Engineer: A tryptophan on one of the target's helices sits amid a stretch of nonpolar side chains. The protein is a Fido domain-containing protein from Mycobacteriaceae, and the design is a 79-residue minibinder.

The target is: MPTPEEVELVIAGVLGSPPRMADRGLLAACVARPAVQFDGQDAYPRVWDKAAALLHSVATSHCLREENVMAGWAACWLLLGLNDHHLSPDLDAAAATDFLREVGADELTWQQIAERLPEFAR

The starting binder is: MSELEEILAEFARLFRRKYKDLIEKIREEARELAEEKYDSPEEALLFAIMLMAAFQPFIFEDYREDLKELRERLRRRRR

Backbone model:
């Protein structure tokens, strides 16, 4: 599982500069969400579920002052890669952009996001 | 600037320098797609999507040890 510091590093790599933080504690909460358990069972059992929870939280929580959708994608990318889930190098970038805009507008539940994310995998 | 911000800035600088030509090619492709598909700029998000898709194999297959080293450095700083 990625740490808040690792997520922040990936976001900085994508943005080309350190992210402008609105609330570091909120970022940490977003990053902790995928590992949450109830009664010893994962709230997000599959890697796709964990990635969806992370993407949704970062994209909609305003933990950054700006670019939360892009940051959510970067965090999701890191979690997937660390868990041997691979995005396609040739994914449909326009489709992914439309999808991510829906995520950022809070138009999708985390379950719907988890159903959609594999469409961009290889 | 905090010590964490300095580490993040150094990582971003090194990454951009090492893959400068490829990153610029991806940015141009993102710009062209944004202008073609969206009639308005979506360039930044398209660039992020395309960049991350292109670099995931490099990071998790070719540069795995560099990522592990960075994670260890950050754990020491958190303590």
């Amino acid at each position: 599982m990625p740490t808040p510091e690792e997520v922040e590093l990936v976001i900085a790599g994508v943005l080309g500069s350190p992210p402008r933080m609105a609330d570091r504690g909120l970022l940490a909460a977003c990053v902790a969400r995928p590992a949450v358990q109830f009664d010893g069972q994962d709230a997000y059992p599959r890697v796709w579920d964990k990635a969806a929870a992370l993407l949704h939280s970062v994209a909609t929580s305003h933990c950054l002052r700006e670019e939360n959708v892009m940051a959510g994608w970067a965090a999701c990318w890191l979690l997937l890669g660390l868990n041997d889930h691979h995005l396609s190098p040739d994914l449909d970038a326009a489709a992914a952009t439309d999808f991510l805009r829906e995520v950022g507008a809070d138009e999708l539940t985390w379950q719907q996001i988890a159903e959609r994310l594999p469409e961009f995998a290889r | 600037m905090s010590e964490l911000e300095e580490i993040l800035a150094e990582f971003a600088r090194l990454f951009r320098r090492k893959y400068k030509d490829l990153i610029e090619k991806i940015r141009e492709e993102a710009r062209e797609l944004a202008e073609e598909k969206y009639d308005s700029p979506e360039e930044a998000l398209l660039f992020a999507i395309m960049l991350m898709a292109a670099f995931q194999p490099f990071i998790f297959e070719d540069y795995r040890e560099d990522l592990k080293e960075l994670r260890e450095r950050l754990r020491r700083r958190r303590r």

Analyst: That tryptophan is target W77, and the binder's second and third helices both meet it. Every structure and binding effect here is predicted by computation, with nothing measured in a laboratory. Each mutant is compared with the parent, the best design so far.

Engineer: What happens with the binder swaps K37->Y, Y38->D and F60->R?

Analyst: Predicted affinity decreases. Y37 still touches target A94, but D38 loses the tyrosine's hold on target A94, T97 and D98. R60 trades nonpolar contact with target W77, L78 and L82 for a backbone hydrogen bond to G81 and a salt bridge to D84. These polar gains probably don't repay the lost rings.

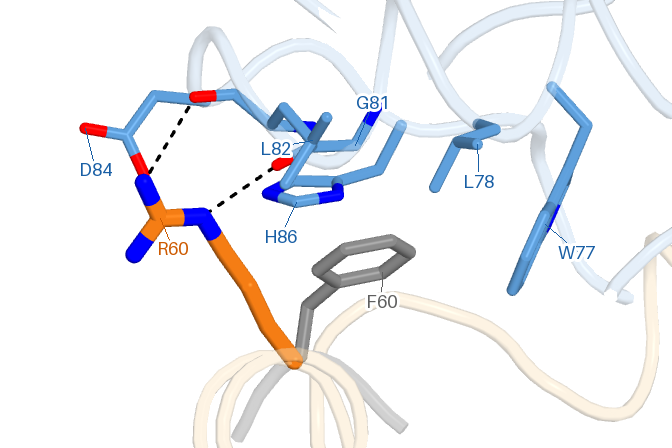
F60->R near target W77, L78 and D84, with the old side chain gray, the new one orange and target residues blue. Each close-up shows one of several predicted models, with close polar atoms joined by dashes; some don't hold up in repeat predictions, and the text doesn't count them.

Engineer: And L8->Y, Y38->W and M50->N?

Analyst: Predicted binding is much weaker, with no reliable placement of the binder. In the parent, L8 meets target E8 and L9, Y38 hydrogen-bonds to target A94 and D98, and M50 covers target A93. Larger rings or a polar asparagine could each disturb that fit.

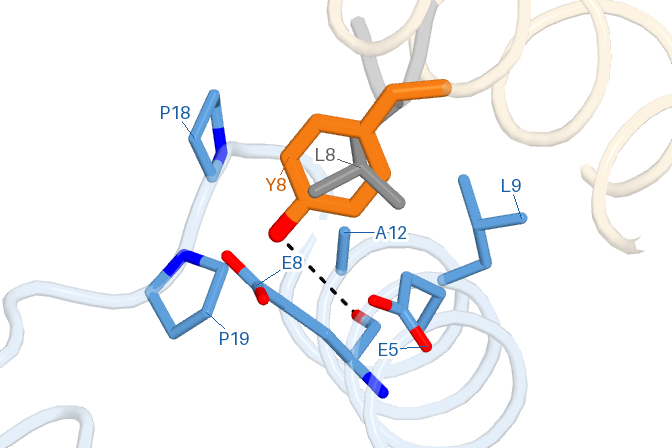
L8->Y beside target E8 and L9.

Engineer: What about R16->G with Q56->N?

Analyst: This mutant is far less likely to bind, by the model, and its position is uncertain. The parent's R16 hydrogen-bonds to the backbone of target L15, and its loop residue Q56 to that of target W77 and L87. Glycine may loosen the first helix, and asparagine may fall short.

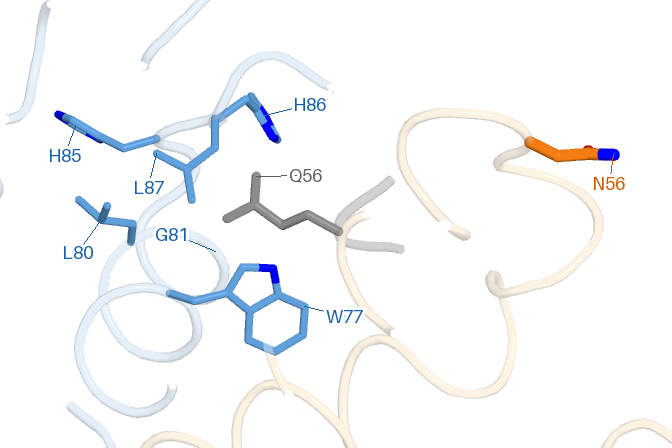
Q56->N, overlaid on the parent's pose, near target W77, H86 and L87.

Engineer: How do A44->M and Y63->F fare?

Analyst: Predicted affinity increases greatly, making this the new parent. In the second helix, A44 only grazes target M70, whereas the longer M44 reaches target L15. In the third, Y63 has no stable partner, but F63 nestles against target V10 and W77, plausibly because it has no hydroxyl to bury. Elsewhere, binder F47 gains target V14 and Q56 loosens its grip. The swaps come together, so neither gets sole credit.

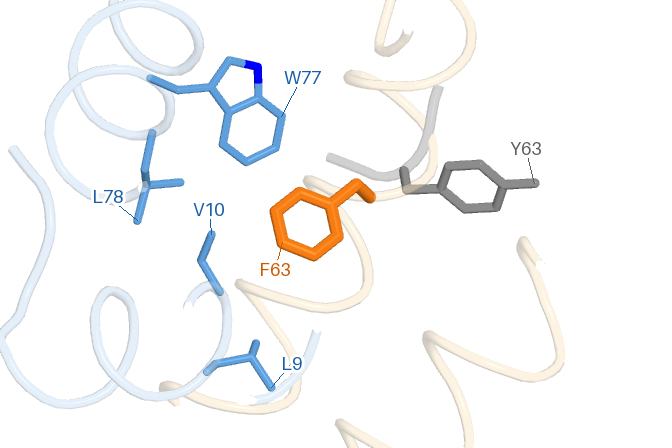
Y63->F, with the old binder overlaid on the new pose, near target V10 and W77.

Engineer: From there, L8->F, M50->A and M52->A?

Analyst: They are predicted to be severely damaging, leaving no trustworthy complex. The parent's M52 lies against target W73 and W77, and M50 against target A93, so alanines probably leave gaps. F8 also adds bulk near target L9 and P18.

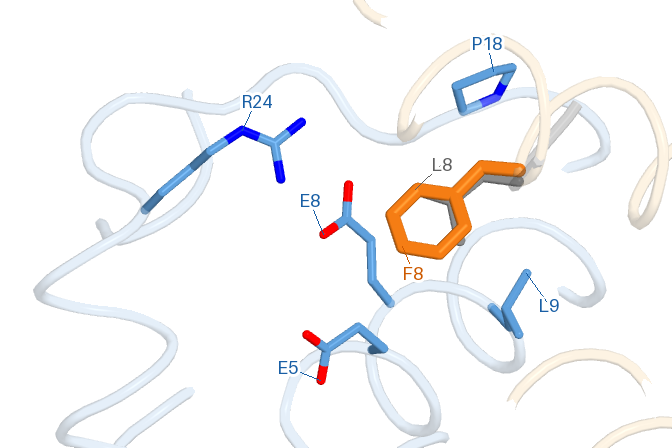
L8->F near target E8, L9 and P18.

Engineer: What do A12->G and A53->V do?

Analyst: The mutant comes out far behind in the prediction, without a settled pose. Binder A12 sits against target A12 and G16, and binder A53 against target L91. Glycine removes a methyl group and branched valine may crowd its site. Both also suit helices less well than alanine.

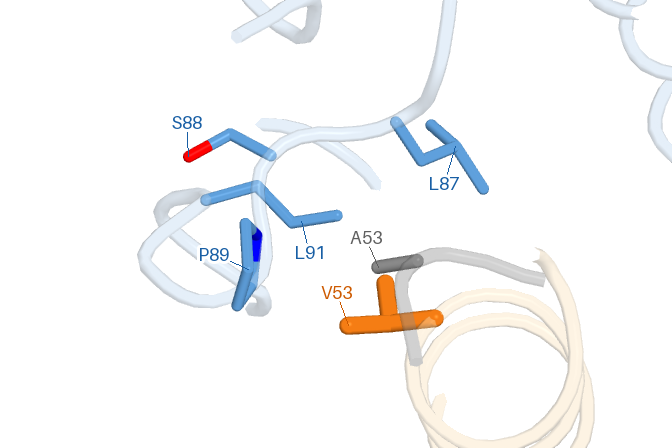
A53->V near target P89 and L91.

Engineer: And L46->E with A53->L?

Analyst: Predicted affinity decreases sharply, and the docking is unreliable. Glutamate puts a charge where L46 meets target A93, while leucine may overfill the space beside target L91. Position 53 could be tight, though neither swap there comes alone.

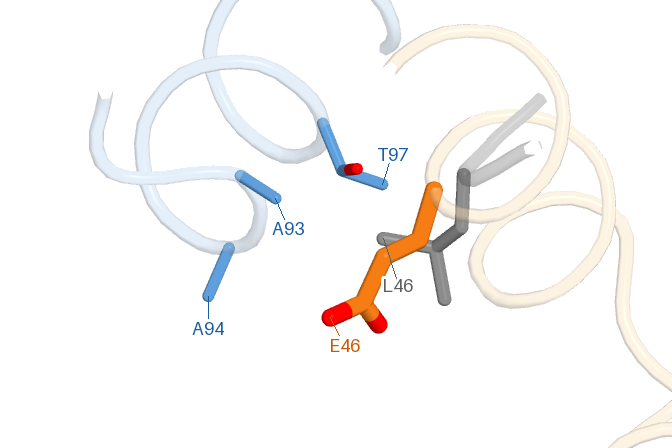
L46->E beside target A93, A94 and T97.

Engineer: How about E5->Q, I49->T and R71->Y?

Analyst: Binding is much less likely, by the model, which finds no convincing arrangement. The parent's I49 fills a pocket of target W73, A93, A96, T97 and L100, probably a poor home for smaller, polar threonine. Tyrosine also cannot keep R71's salt bridge to target E6. Binder E5 has little contact to lose.

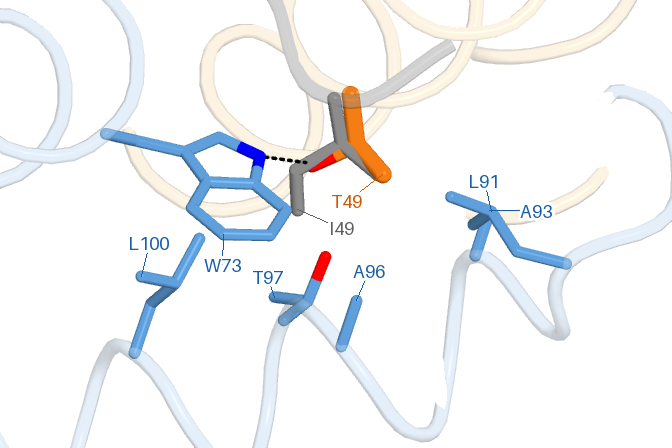
I49->T among target W73, A96, T97 and L100.

Engineer: What of A9->E, K37->Y and F47->Y?

Analyst: The set is predicted to be advantageous and becomes the parent. Y47 keeps the ring contact with target V14 and adds a hydrogen bond to its backbone. Y37 reaches target A94, which K37 no longer holds in the previous parent. E9 touches target P18 as alanine does, and binder E5 gains a salt bridge to target R24. Any of these may contribute.

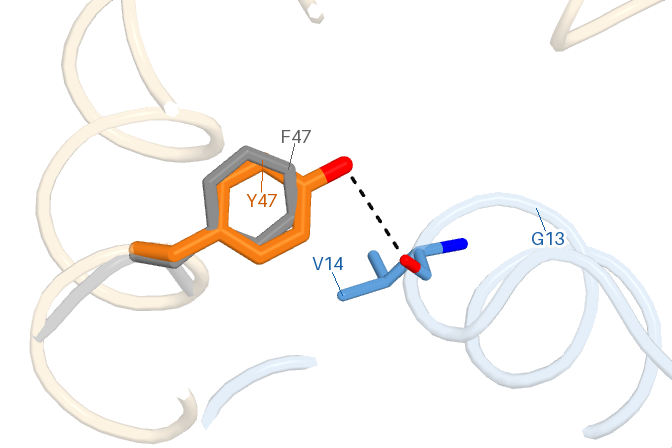
F47->Y beside target G13 and V14.

Engineer: On that parent, M52->L and P57->E?

Analyst: Predicted binding is weaker. L52 keeps target V14, A74 and W77 but loses W73. At the start of the third helix, P57 rests against target H86, which glutamate only brushes. Either loss could matter.

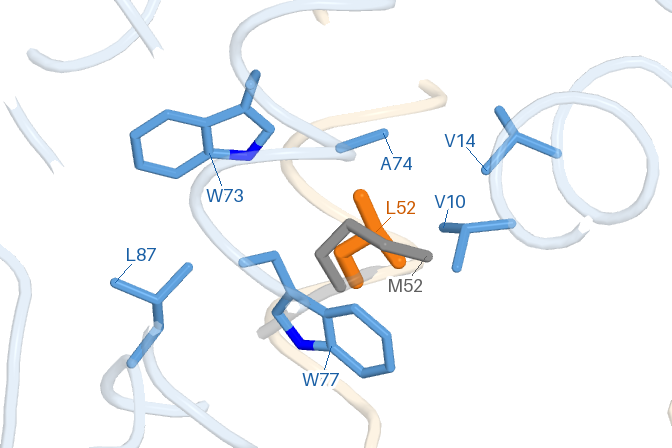
M52->L among target V14, W73, A74 and W77.

Engineer: And M52->L paired with M50->L?

Analyst: That is predicted to be tolerated, about level with the parent, which stays. L50 still covers target A93, L52 again lacks target W73, and binder Y38 gains a hydrogen bond to target D98. This points to P57->E as the previous mutant's problem, unless L50 compensates here.

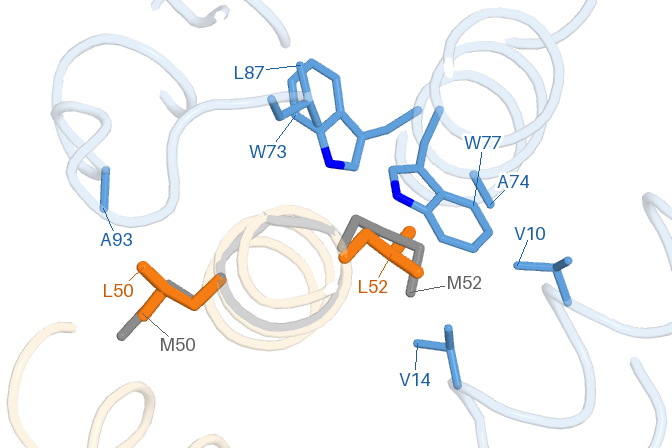
M52->L and M50->L near target W73, W77 and A93.

Engineer: What if M52->L comes with E42->D and F60->R?

Analyst: Predicted affinity decreases steeply. The shorter D42 loses the salt bridge to target R101. R60 gives up the ring's seat among target W77, L78, G81, L82 and H86, and merely skims that area. Binder F63 loses target W77 too. Since L52 can be tolerated, the other swaps are the likelier causes.

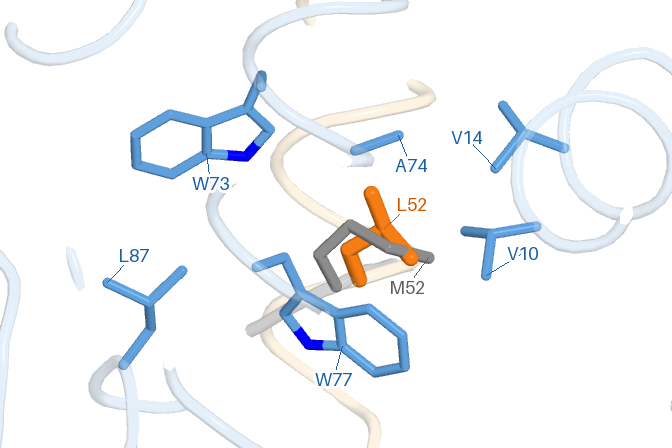
M52->L near target V14, W73 and W77.

Engineer: And M52->L, Q56->D and F60->R?

Analyst: This comes out well behind in the prediction, with no dependable pose. Q56 has only faint contact in this parent, with target P89 and R122, so replacing F60's ring with a charge is the more obvious suspect.

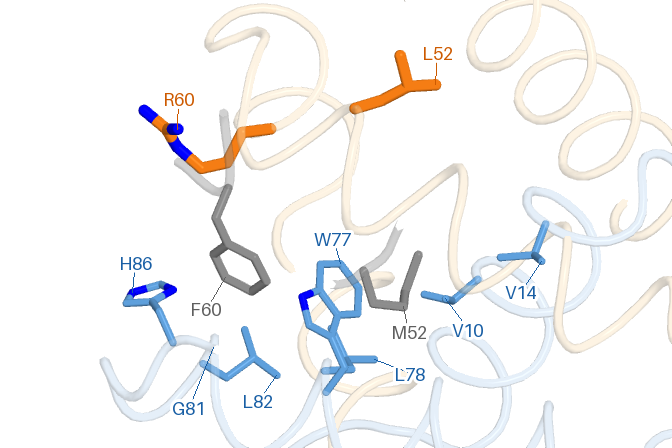
M52->L and F60->R, overlaid on the parent's pose, near target V14, W77 and L82.

Engineer: What happens with R16->K, Q56->D and R75->E?

Analyst: The mutant is less likely to bind, by the model. Lysine loses R16's contact with target G13 and G16, perhaps because it lacks arginine's broad, flat end. D56 hardly reaches target R122, and position 75 stays off the interface. The salt bridge from binder E5 to target R24 also disappears.

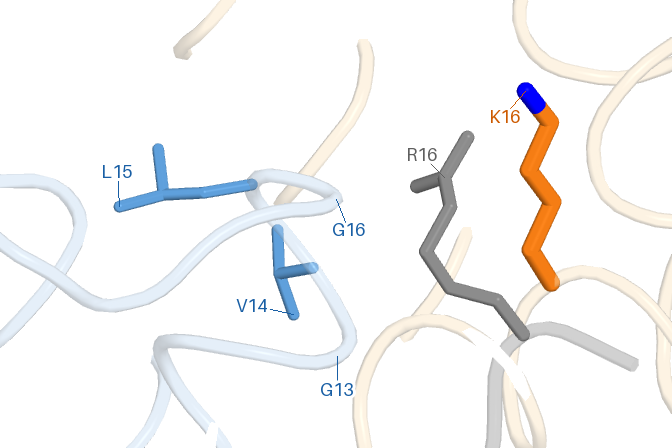
R16->K near target G13, L15 and G16.

Engineer: How does A12->M with I49->V do?

Analyst: Predicted binding is far weaker. V49, a carbon shorter, keeps target W73, A93 and A96 but loses T97 and L100. M12 extends to target S17 and P18, while binder E5 loses target R24. An underfilled pocket would also fit the I49->T mutant, though the bulk of M12 may contribute.

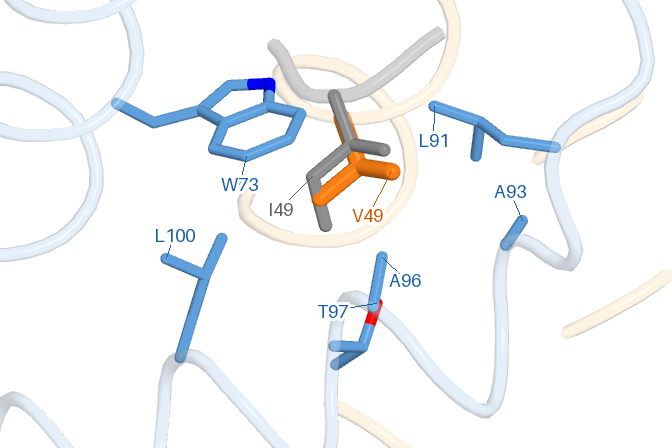
I49->V among target W73, T97 and L100.

Engineer: And A54->L, Q56->D and F60->R?

Analyst: The combination is predicted to be highly damaging, and the binder has no clear placement. A54 has no lasting target contact, so contacts cannot explain its part. Every mutant carrying R60 falls behind, which suggests the patch around target W77 and L82 prefers a nonpolar ring.

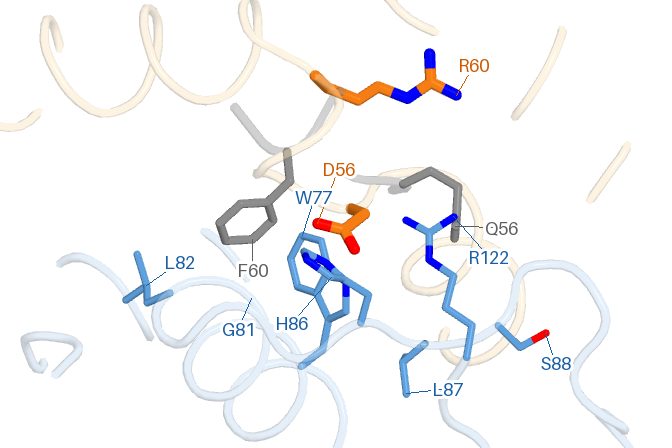
F60->R and Q56->D near target W77, L82, H86 and R122.

Engineer: What about P57->A with F63->Y?

Analyst: Predicted affinity decreases greatly. A57 loses target H86. F63 fits against target L9, V10 and W77, but Y63 only just reaches V10, and binder Y47 loses its hydrogen bond. This agrees with the earlier gain involving F63, although neither comparison isolates that swap.

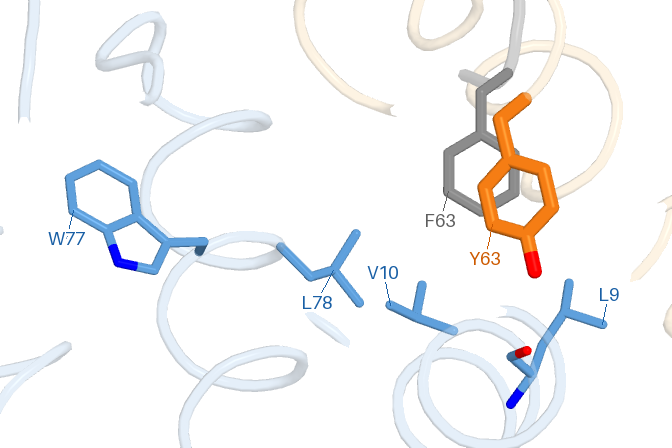
F63->Y near target L9, V10 and W77.

Engineer: Which design is best overall?

Analyst: The one carrying A9->E, K37->Y, A44->M, F47->Y and Y63->F. It comes out far ahead of the start in the prediction, with a confidently modelled interface.

Its sequence is: MSELEEILEEFARLFRRKYKDLIEKIREEARELAEEYYDSPEEMLLYAIMLMAAFQPFIFEDFREDLKELRERLRRRRR

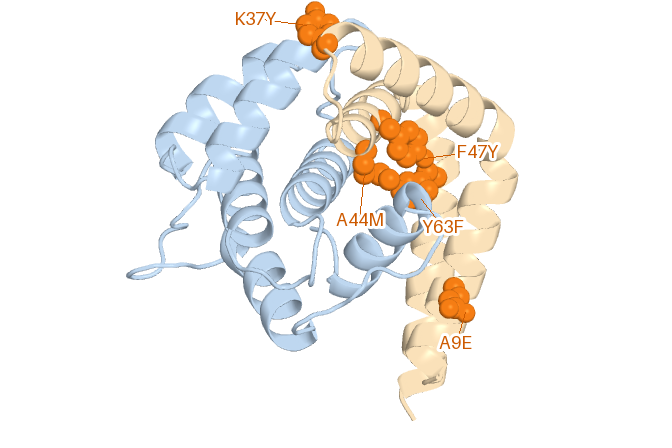
The final complex, with the target pale blue, the binder pale orange and side chains that differ from the start as orange spheres.

Engineer: So what does this target want from a binder?

Analyst: The predictions favor a well-fitted nonpolar core, though that reading rests on grouped swaps. Binder F60 and F63 supply rings around target W77, and I49 fills the pocket between target W73 and L100. Position 52 takes methionine or leucine, M44 reaches target L15, and L46 and M50 cover target A93. Around that core, they favor Y47 bonding to the backbone of target V14, P57 against target H86, R16 against target G13 and G16, and E42 and R71 pairing with target R101 and E6.

They disfavor a charge at binder position 46 or 60, a hydroxyl on the ring at 63, a smaller side chain at 49, and replacing the alanines at 12 and 53.